Q: The target is an H-NS histone family protein from Acidovorax.

Target sequence: MEVTANMPKPVVGAAPALPSVLDRYFAAAEEKRLVDEKLSTLRQALVSEGLQQIAQCIERYQLTAEDLKEVMPPQAPSNSFQKVGSTTRRSYRDPTTGKIWNGHGKRPSWLLEHGPDACLIT

Starting minibinder: SPENMSPEEREEEKRELRQAATAMLNAAILAKDMADLDLLHFINAVLILFLRRTGHEEVLGGTIRKVQKLIRELKREMARAARAAGINQ

Here is the predicted structure of the unmutated complex.
């Protein structure tokens, strides 16, 4: 039951104040549209959070386009993983201890301490 | 290399991976809702590479299986929709 204050003119005291079935249909459709838009915004925010975590892990573990191609379906990879780059995997050496990291796994703390340029093996 | 990590560093890595896996699973669920198969495949690939690089099956294995299930479900839904539209494939 809806009541509107904008319909004071009927000859009888009851009203054309109630919206028609058609009016109610369009109002419900508009509510659905607004909810769908809000959901779309929330979906994009949650996907963006996941993509941010992916980007951090790609950098941390030095994943390459070649790595991704090995695991991706055999379809043409013309989209997002080209943005990741296709650089050759690099090896690093701790200048203090001599430990070597071949680019696999979690990046060592000594690489962060000294910086990658100081640790790069040529 | 995992042999160079202290127990504290390994536990911190697991915590970080759990957080990343949760965010990526949430993204995968929503990618399926958006019918974005390419994004689902990308998330799956990254998770598999994380598992290969870290070895933390207990942290990542469940998430990978859930993402792979979402991929299979979306493929079935797309095939059903194609048949309903009268497109033979």
């Amino acid at each position: 039951m809806e009541v509107t204050a904008n319909m004071p003119k009927p000859v009888v005291g009851a009203a054309p104040a109630l919206p028609s079935v058609l009016d109610r249909y369009f109002a419900a459709a508009e509510e659905k549209r607004l909810v769908d838009e809000k959901l779309s915004t929330l979906r994009q925010a949650l996907v963006s959070e996941g993509l941010q975590q992916i980007a951090q892990c790609i950098e941390r573990y030095q994943l390459t386009a070649e790595d991704l191609k090995e695991v991706m379906p055999p379809q043409a990879p013309s989209n997002s993983f080209q943005k990741v780059g296709s650089t050759t995997r690099r090896s690093y050496r701790d200048p203090t201890t001599g430990k070597i990291w071949n680019g696999h796994g979690k990046r060592p703390s000594w690489l962060l301490e000294h910086g990658p340029d100081a640790c790069l093996i040529t | 290399s995992p042999e160079n990590m202290s127990p504290e560093e390994r536990e911190e890595e697991k915590r970080e991976l759990r957080q990343a896996a949760t965010a990526m699973l949430n993204a995968a669920i929503l990618a399926k809702d958006m019918a974005d198969l390419d994004l689902l495949h990308f998330i799956n690939a990254v998770l598999i590479l994380f598992l290969r690089r870290t070895g933390h099956e207990e942290v990542l294995g469940g998430t990978i299986r859930k993402v792979q299930k979402l991929i299979r479900e979306l493929k079935r839904e797309m095939a059903r929709a194609a048949r309903a539209a009268g497109i033979n494939q």

A: All structures and binding outcomes here are computed predictions, not assay measurements.

Q: Round 1 is F42->I + I43->Y, in the binder's second helix. F42 rests against target I54 and L68, while I43 only grazes I54. What happens?

A: Predicted affinity is lower, so the starting design remains the parent sequence, the one each round builds on. No reliable pose emerges. Isoleucine may cover that hydrophobic patch less well than a ring, but either swap could be responsible.

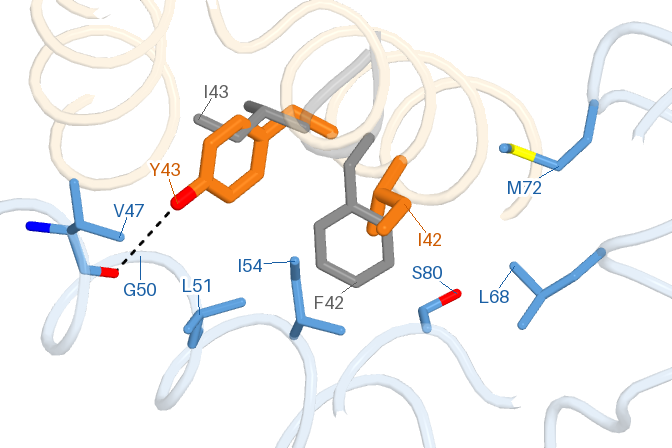
F42->I + I43->Y near target I54 and L68, with old side chains gray, new ones orange and target residues blue. In every panel, a dashed line is a polar contact in that particular model; the text follows the consensus of the predictions, so the two can differ.

Q: What about A27->S + L30->F + I43->M? In helix 1, A27 skims target L46, V47 and G50, and L30 lies against target R43, L46 and V47.

A: The modelled interaction gets much weaker, and the binder's placement is uncertain. Larger side chains at 27 and 30 may crowd the target helix.

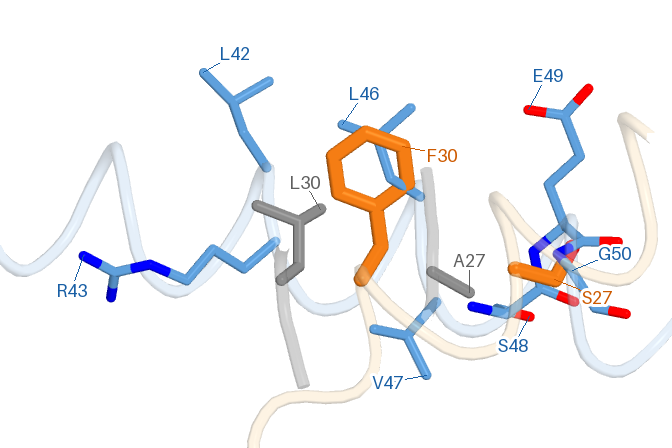
L30->F + A27->S, overlaid on the parent's pose beside target R43, L46, V47 and G50.

Q: Next is S1->N + R53->K. S1 has no stable partner. R53, in helix 2, hydrogen-bonds to the target's Y61 backbone, touches its L63 and forms a salt bridge with its D67.

A: Predicted affinity is about the same, and the parent sequence stays. In a shifted pose, lysine leans on target Y61 and L63 without either polar link, suggesting those links are replaceable here.

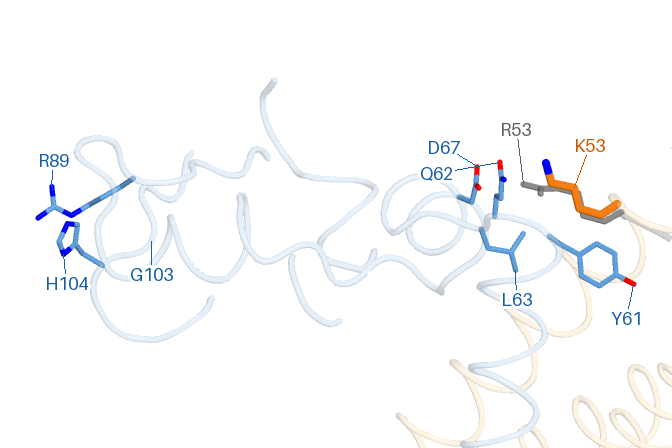
R53->K beside target Y61, L63 and D67.

Q: And D33->E + I48->S + L49->I? D33 in helix 1 brushes target R43. In helix 2, I48 grazes target V71, and L49 nestles among target L63, D67, L68 and V71.

A: The modelled interaction gets weaker, with no dependable pose. Isoleucine branches nearer the backbone and may fit leucine's niche poorly, while serine gives up nonpolar surface.

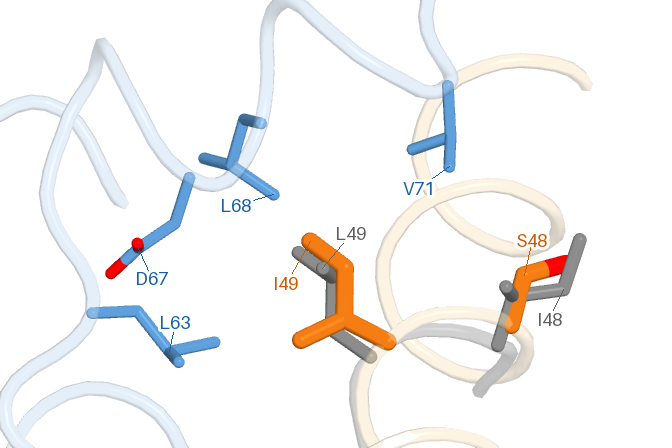
L49->I + I48->S with target L63, D67, L68 and V71.

Q: Round 5 combines L30->F + I43->E + I48->V. L30 meets target R43, L46 and V47; the isoleucines lightly touch target I54 and V71, respectively.

A: Predicted affinity is far lower, and the new contacts are uncertain. Both variants with F30 fare badly, hinting at limited room, though a charge near target I54 could also hurt.

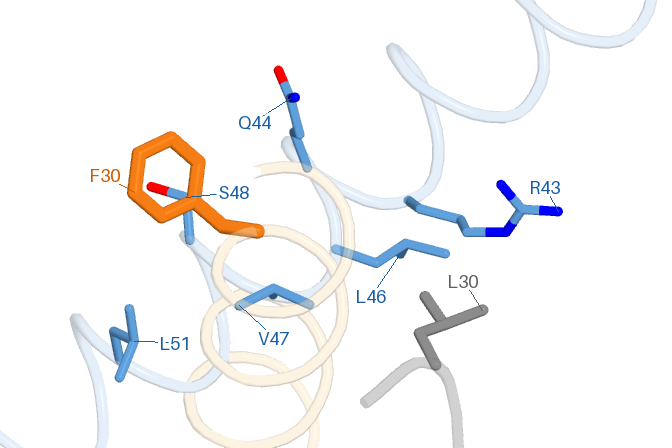
L30->F, overlaid on the parent's pose near target R43, L46 and V47.

Q: How does A23->M + A45->M fare? A23 in helix 1 sits against target Q53, and A45 in helix 2 against target V71 and M72.

A: The modelled interaction gets far weaker, leaving no trustworthy arrangement. Where an alanine already reaches the target, a long methionine may push the surfaces apart.

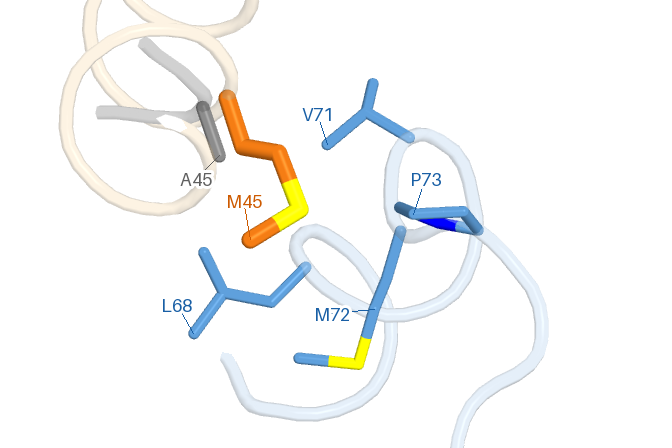
A45->M near target V71, M72 and P73.

Q: Then comes A23->T + H41->M + F42->G. A23 touches target Q53; on helix 2, H41 meets target M72 and P73, and F42 covers target I54 and L68.

A: Predicted affinity is much lower, and the binder cannot be placed with confidence. Glycine is a plausible cause, since it removes the ring and tends to destabilize helices, but its effect is not isolated.

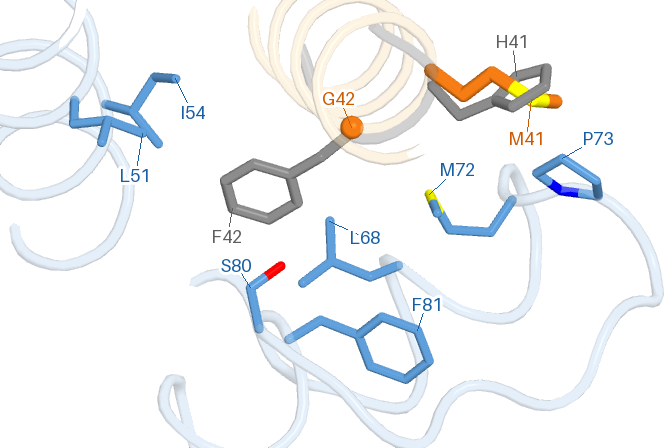
F42->G + H41->M, overlaid on the parent's pose with target I54, L68, M72 and P73.

Q: What of E9->S + A20->L, both in helix 1? E9 has no lasting contact, and A20 lies against target Q53.

A: Here the modelled interaction gets much weaker. Without a reliable pose the reason is tentative, but leucine may be too large for the gap between the helices.

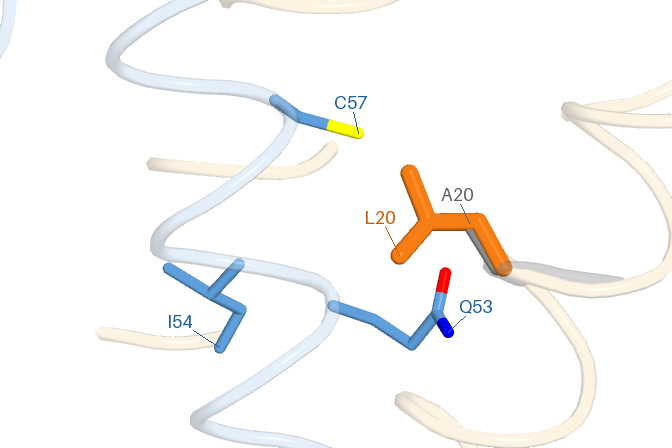
A20->L, overlaid on the parent's pose beside target Q53, I54 and C57.

Q: On the same helix, round 9 is E9->D + E13->R + A27->K. E13 hydrogen-bonds to target Y61, and A27 skims target L46, V47 and G50.

A: Predicted affinity is far lower, with no convincing pose. Arginine cannot accept a hydrogen bond as glutamate does, and lysine may force bulk and charge into a tight nonpolar spot.

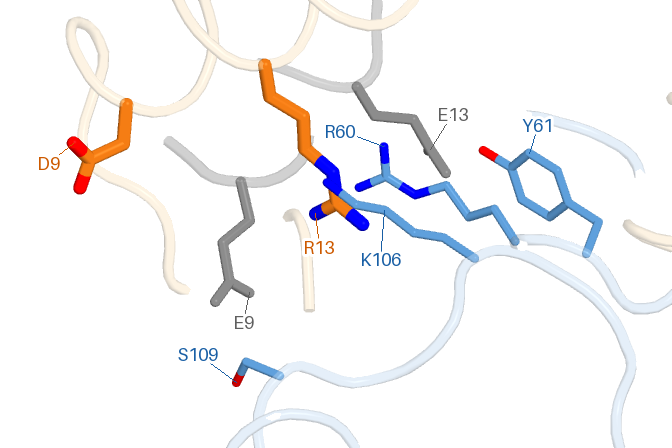
E13->R + E9->D, overlaid on the parent's pose near target R60 and Y61.

Q: What about D38->N + F50->L, in helix 2? D38 has no steady partner, while F50 presses on target C57, Y61 and L63.

A: The modelled interaction gets much stronger, and this becomes the parent sequence. The pose shifts: L50 keeps target C57 and Y61, N38 grazes target M72, and binder M24 now reaches C57 too. The smaller leucine may let the helices settle closer, although removing the charge at 38 could also contribute.

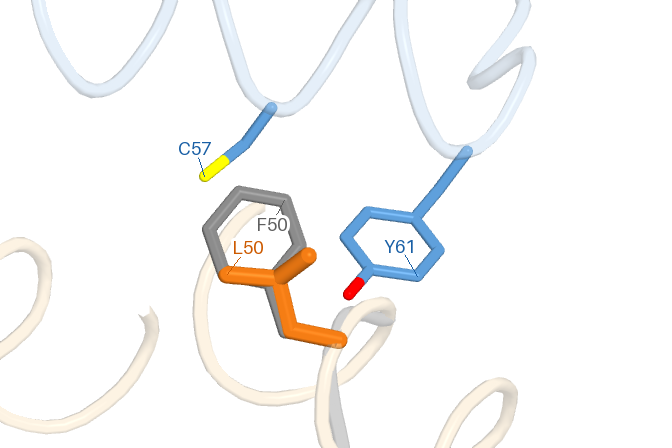
F50->L with target C57 and Y61, the earlier binder overlaid on the variant's pose.

Q: Round 11 is L50->F + R53->V. L50 touches target C57 and Y61, and R53 engages the target's Y61 backbone, L63 and D67.

A: Predicted affinity is much lower than the parent's. F50 regains target L63, binder M24 loses target C57, and V53 touches only target Y61. This fits the idea that a ring at 50 holds M24 away, but losing arginine's contacts may matter as well.

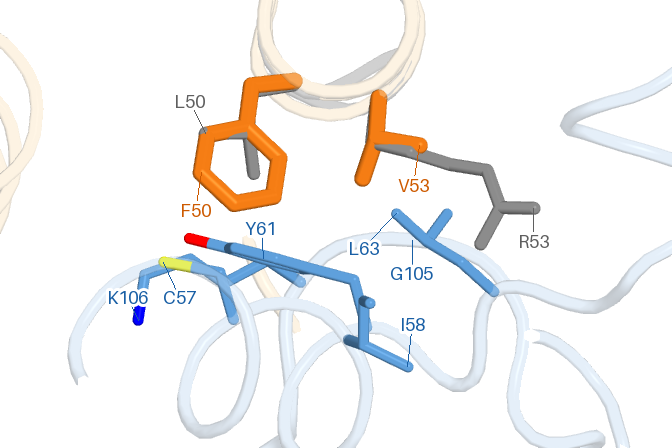
L50->F + R53->V with target C57, Y61 and L63, the parent overlaid on the variant's pose.

Q: And T54->I + A82->D + A85->Y? T54 in helix 2 rests on target Y61. In helix 3, A82 brushes target F81 and A85 has no regular contact.

A: The modelled interaction is essentially unchanged, so the swaps are not kept. Binder I54 still meets Y61, D82 has no partner, and Y85 reaches target D117. As the pose moves, binder L50 gains target L63, while binder D33 loses a salt bridge to target R43. Such gains and losses may cancel.

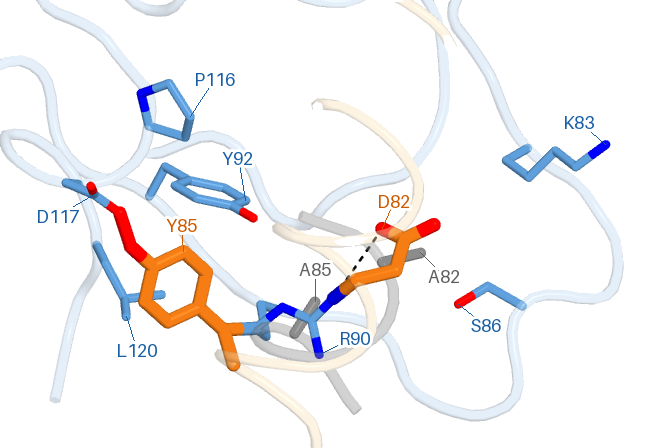
A85->Y + A82->D near target K83, R90 and D117, the parent overlaid on the variant's pose.

Q: What does A27->S + L50->W do? A27 lightly touches target L46, V47 and G50, and L50 sits on target C57 and Y61.

A: It leaves predicted affinity far lower. W50 keeps both partners, S27 still only skims the surface, and binder F42 gains target F81. However, binder A23 and M24 both lose target Q53, suggesting that the added bulk displaces helix 1.

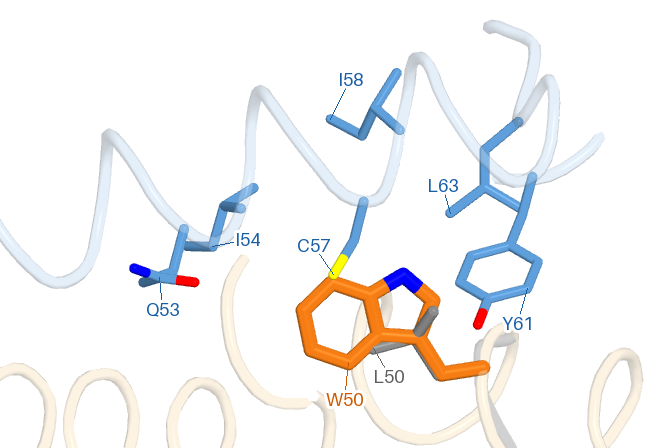
L50->W among target Q53, C57, Y61 and L63.

Q: Next is L49->R + T54->M. L49 fills the space by target L63, D67, L68 and V71, and T54 meets target Y61.

A: The modelled interaction gets much weaker. R49 forms a salt bridge with D67 but loses L68 and V71, while M54 stays on Y61. Binder F42 also loses L68, and binder E13 its hydrogen bond. A new charge pair apparently cannot make up for those losses.

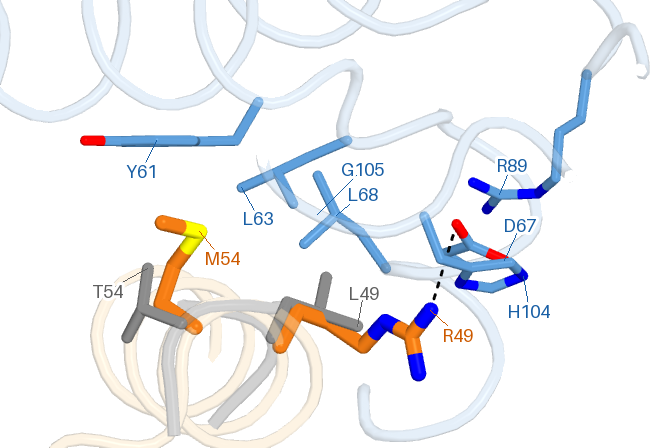
L49->R + T54->M with target Y61, L63, D67 and L68, the parent overlaid on the variant's pose.

Q: How about F42->R + L49->F + A81->L? F42 and L49 cover the target patch around I54, L68 and V71; A81 in helix 3 has no stable contact.

A: Predicted affinity is much lower. The binder shifts, with R42 moving to target M72 and F81, F49 keeping only target L63 and D67, and L81 finding no partner. Binder V46 loses target I54 too, so withdrawal from the hydrophobic patch is the likely cost.

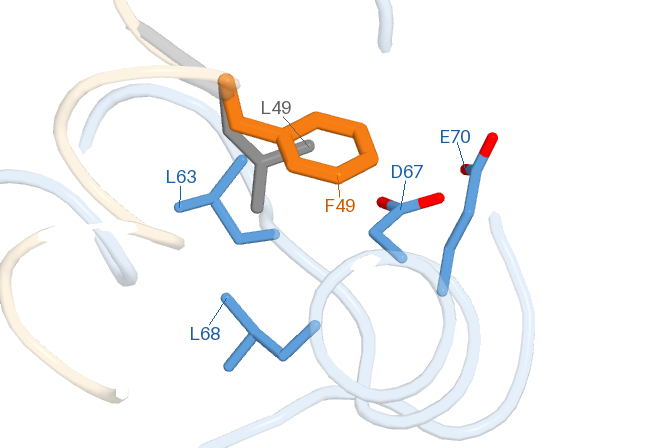
L49->F near target L63, D67 and L68, the parent overlaid on the variant's pose.

Q: Round 16 is A35->N + V46->Y + I48->Y. A35 is in a loop, without a steady partner. On helix 2, V46 touches target I54 and I48 touches target V71.

A: The modelled interaction gets weaker. Y46 spreads over target I54, I58, L63 and L68, Y48 keeps V71, and N35 stays free. But the pose moves, taking binder M24 off target Q53 and C57, and binder F42 off L68. The tyrosines may fit at their neighbors' expense.

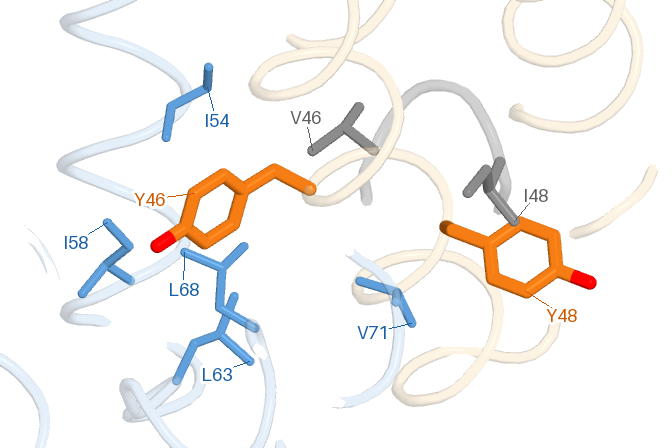
V46->Y + I48->Y with target I54, I58, L63, L68 and V71.

Q: What about E16->R + L17->A + A27->G, in helix 1? E16 forms a salt bridge with target R60, L17 grazes target Y61, and A27 skims target L46, V47 and G50.

A: Predicted affinity is lower. In an altered pose, R16 lies against the likewise positive R60, and neither A17 nor G27 holds a contact. Repulsion probably contributes, perhaps alongside lost packing and a more flexible helix.

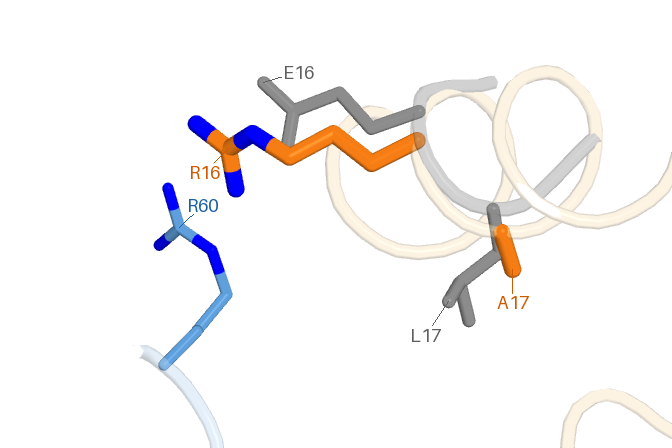
E16->R + L17->A with target R60, the parent overlaid on the variant's pose.

Q: And L30->A + A35->Y + N38->Q? L30 lies against target R43 and L46, loop residue A35 is unengaged, and N38 brushes target M72.

A: Predicted affinity is higher, making this the parent sequence. A30 keeps both partners, Y35 has no steady contact, and Q38 grazes target M72 and Q75. With a shift in pose, binder L17, D33 and L39 settle against target Y61, R43 and V47, respectively, though binder A23 loses target E49. Trimming position 30 may allow a closer fit, consistent with the F30 variants, but no swap is tested alone.

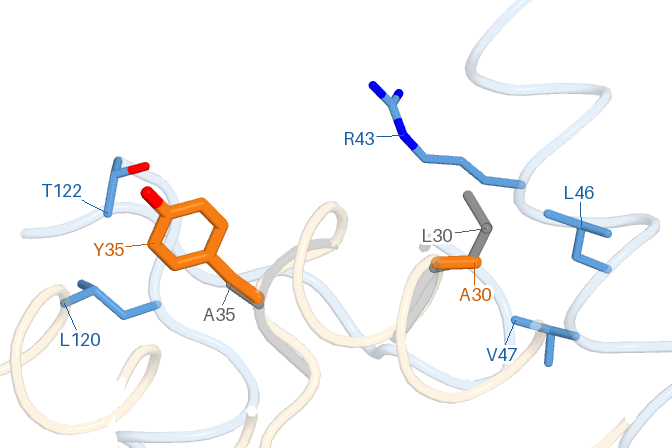
L30->A + A35->Y with target R43, L46 and V47, the earlier binder overlaid on the variant's pose.

Q: What happens with L39->F + A45->L + I87->E? In helix 2, L39 touches target V47 and A45 touches target V71. Loop residue I87 rests on target V84.

A: The modelled interaction gets weaker, so the parent sequence stands. The pose shifts, F39 adds target L51, L45 adds target M72, and E87 loses V84. The contacts alone do not settle why; crowding or the lost nonpolar contact may outweigh the additions.

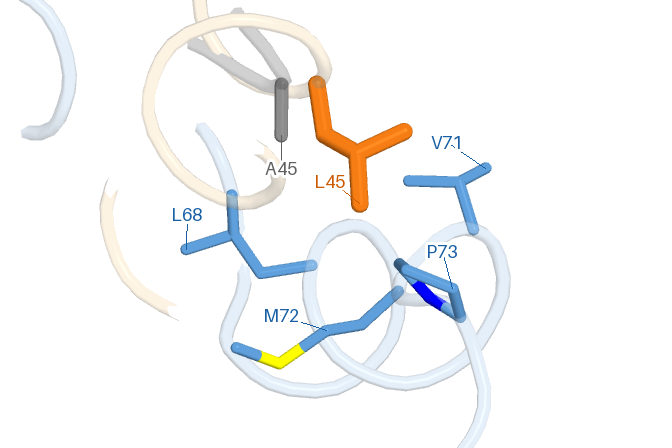
A45->L beside target L68, V71, M72 and P73.

Q: Which design comes out best overall?

A: The one from round 18, whose predicted affinity is far higher than the starting design's and whose interface is confidently modelled. It carries L30->A + A35->Y + D38->Q + F50->L.

Final sequence: SPENMSPEEREEEKRELRQAATAMLNAAIAAKDMYDLQLLHFINAVLILLLRRTGHEEVLGGTIRKVQKLIRELKREMARAARAAGINQ

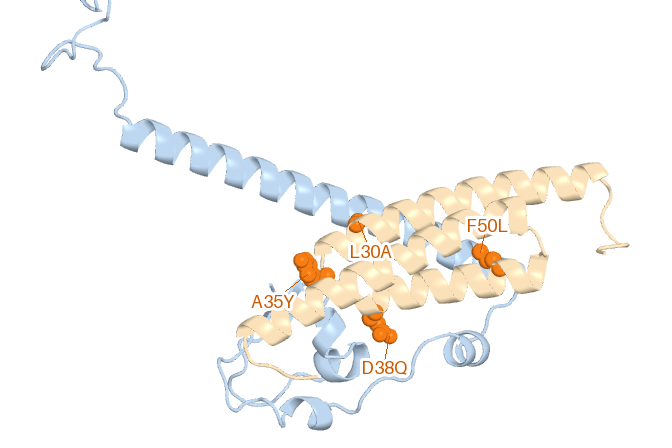
The whole final complex, with the target pale blue, the binder pale orange and side chains that differ from the start as orange spheres.

Q: So what does this target want from a binder?

A: The predictions favor two closely fitting helices with a hydrophobic center, though grouped swaps make each position's role an inference. Binder F42, V46 and L49 cover the target patch of I54, L63, L68 and V71, apparently best with a ring at 42, a compact side chain at 46 and leucine at 49. Beside target C57, the favored arrangement is binder M24 with leucine at 50 rather than an aromatic residue. Small alanines suit binder positions 20, 23, 27, 30 and 45.

At the rim, the favored design pairs binder E16 with target R60, binder D33 with target R43, and binder R53 with target D67, although lysine seems tolerated at 53. Binder E13 adds a hydrogen bond to target Y61.

The predictions disfavor charges in the hydrophobic center, a positive residue facing target R60, and extra bulk where the helices approach the target closely. A larger side chain can touch more of the target while the modelled interaction as a whole gets weaker.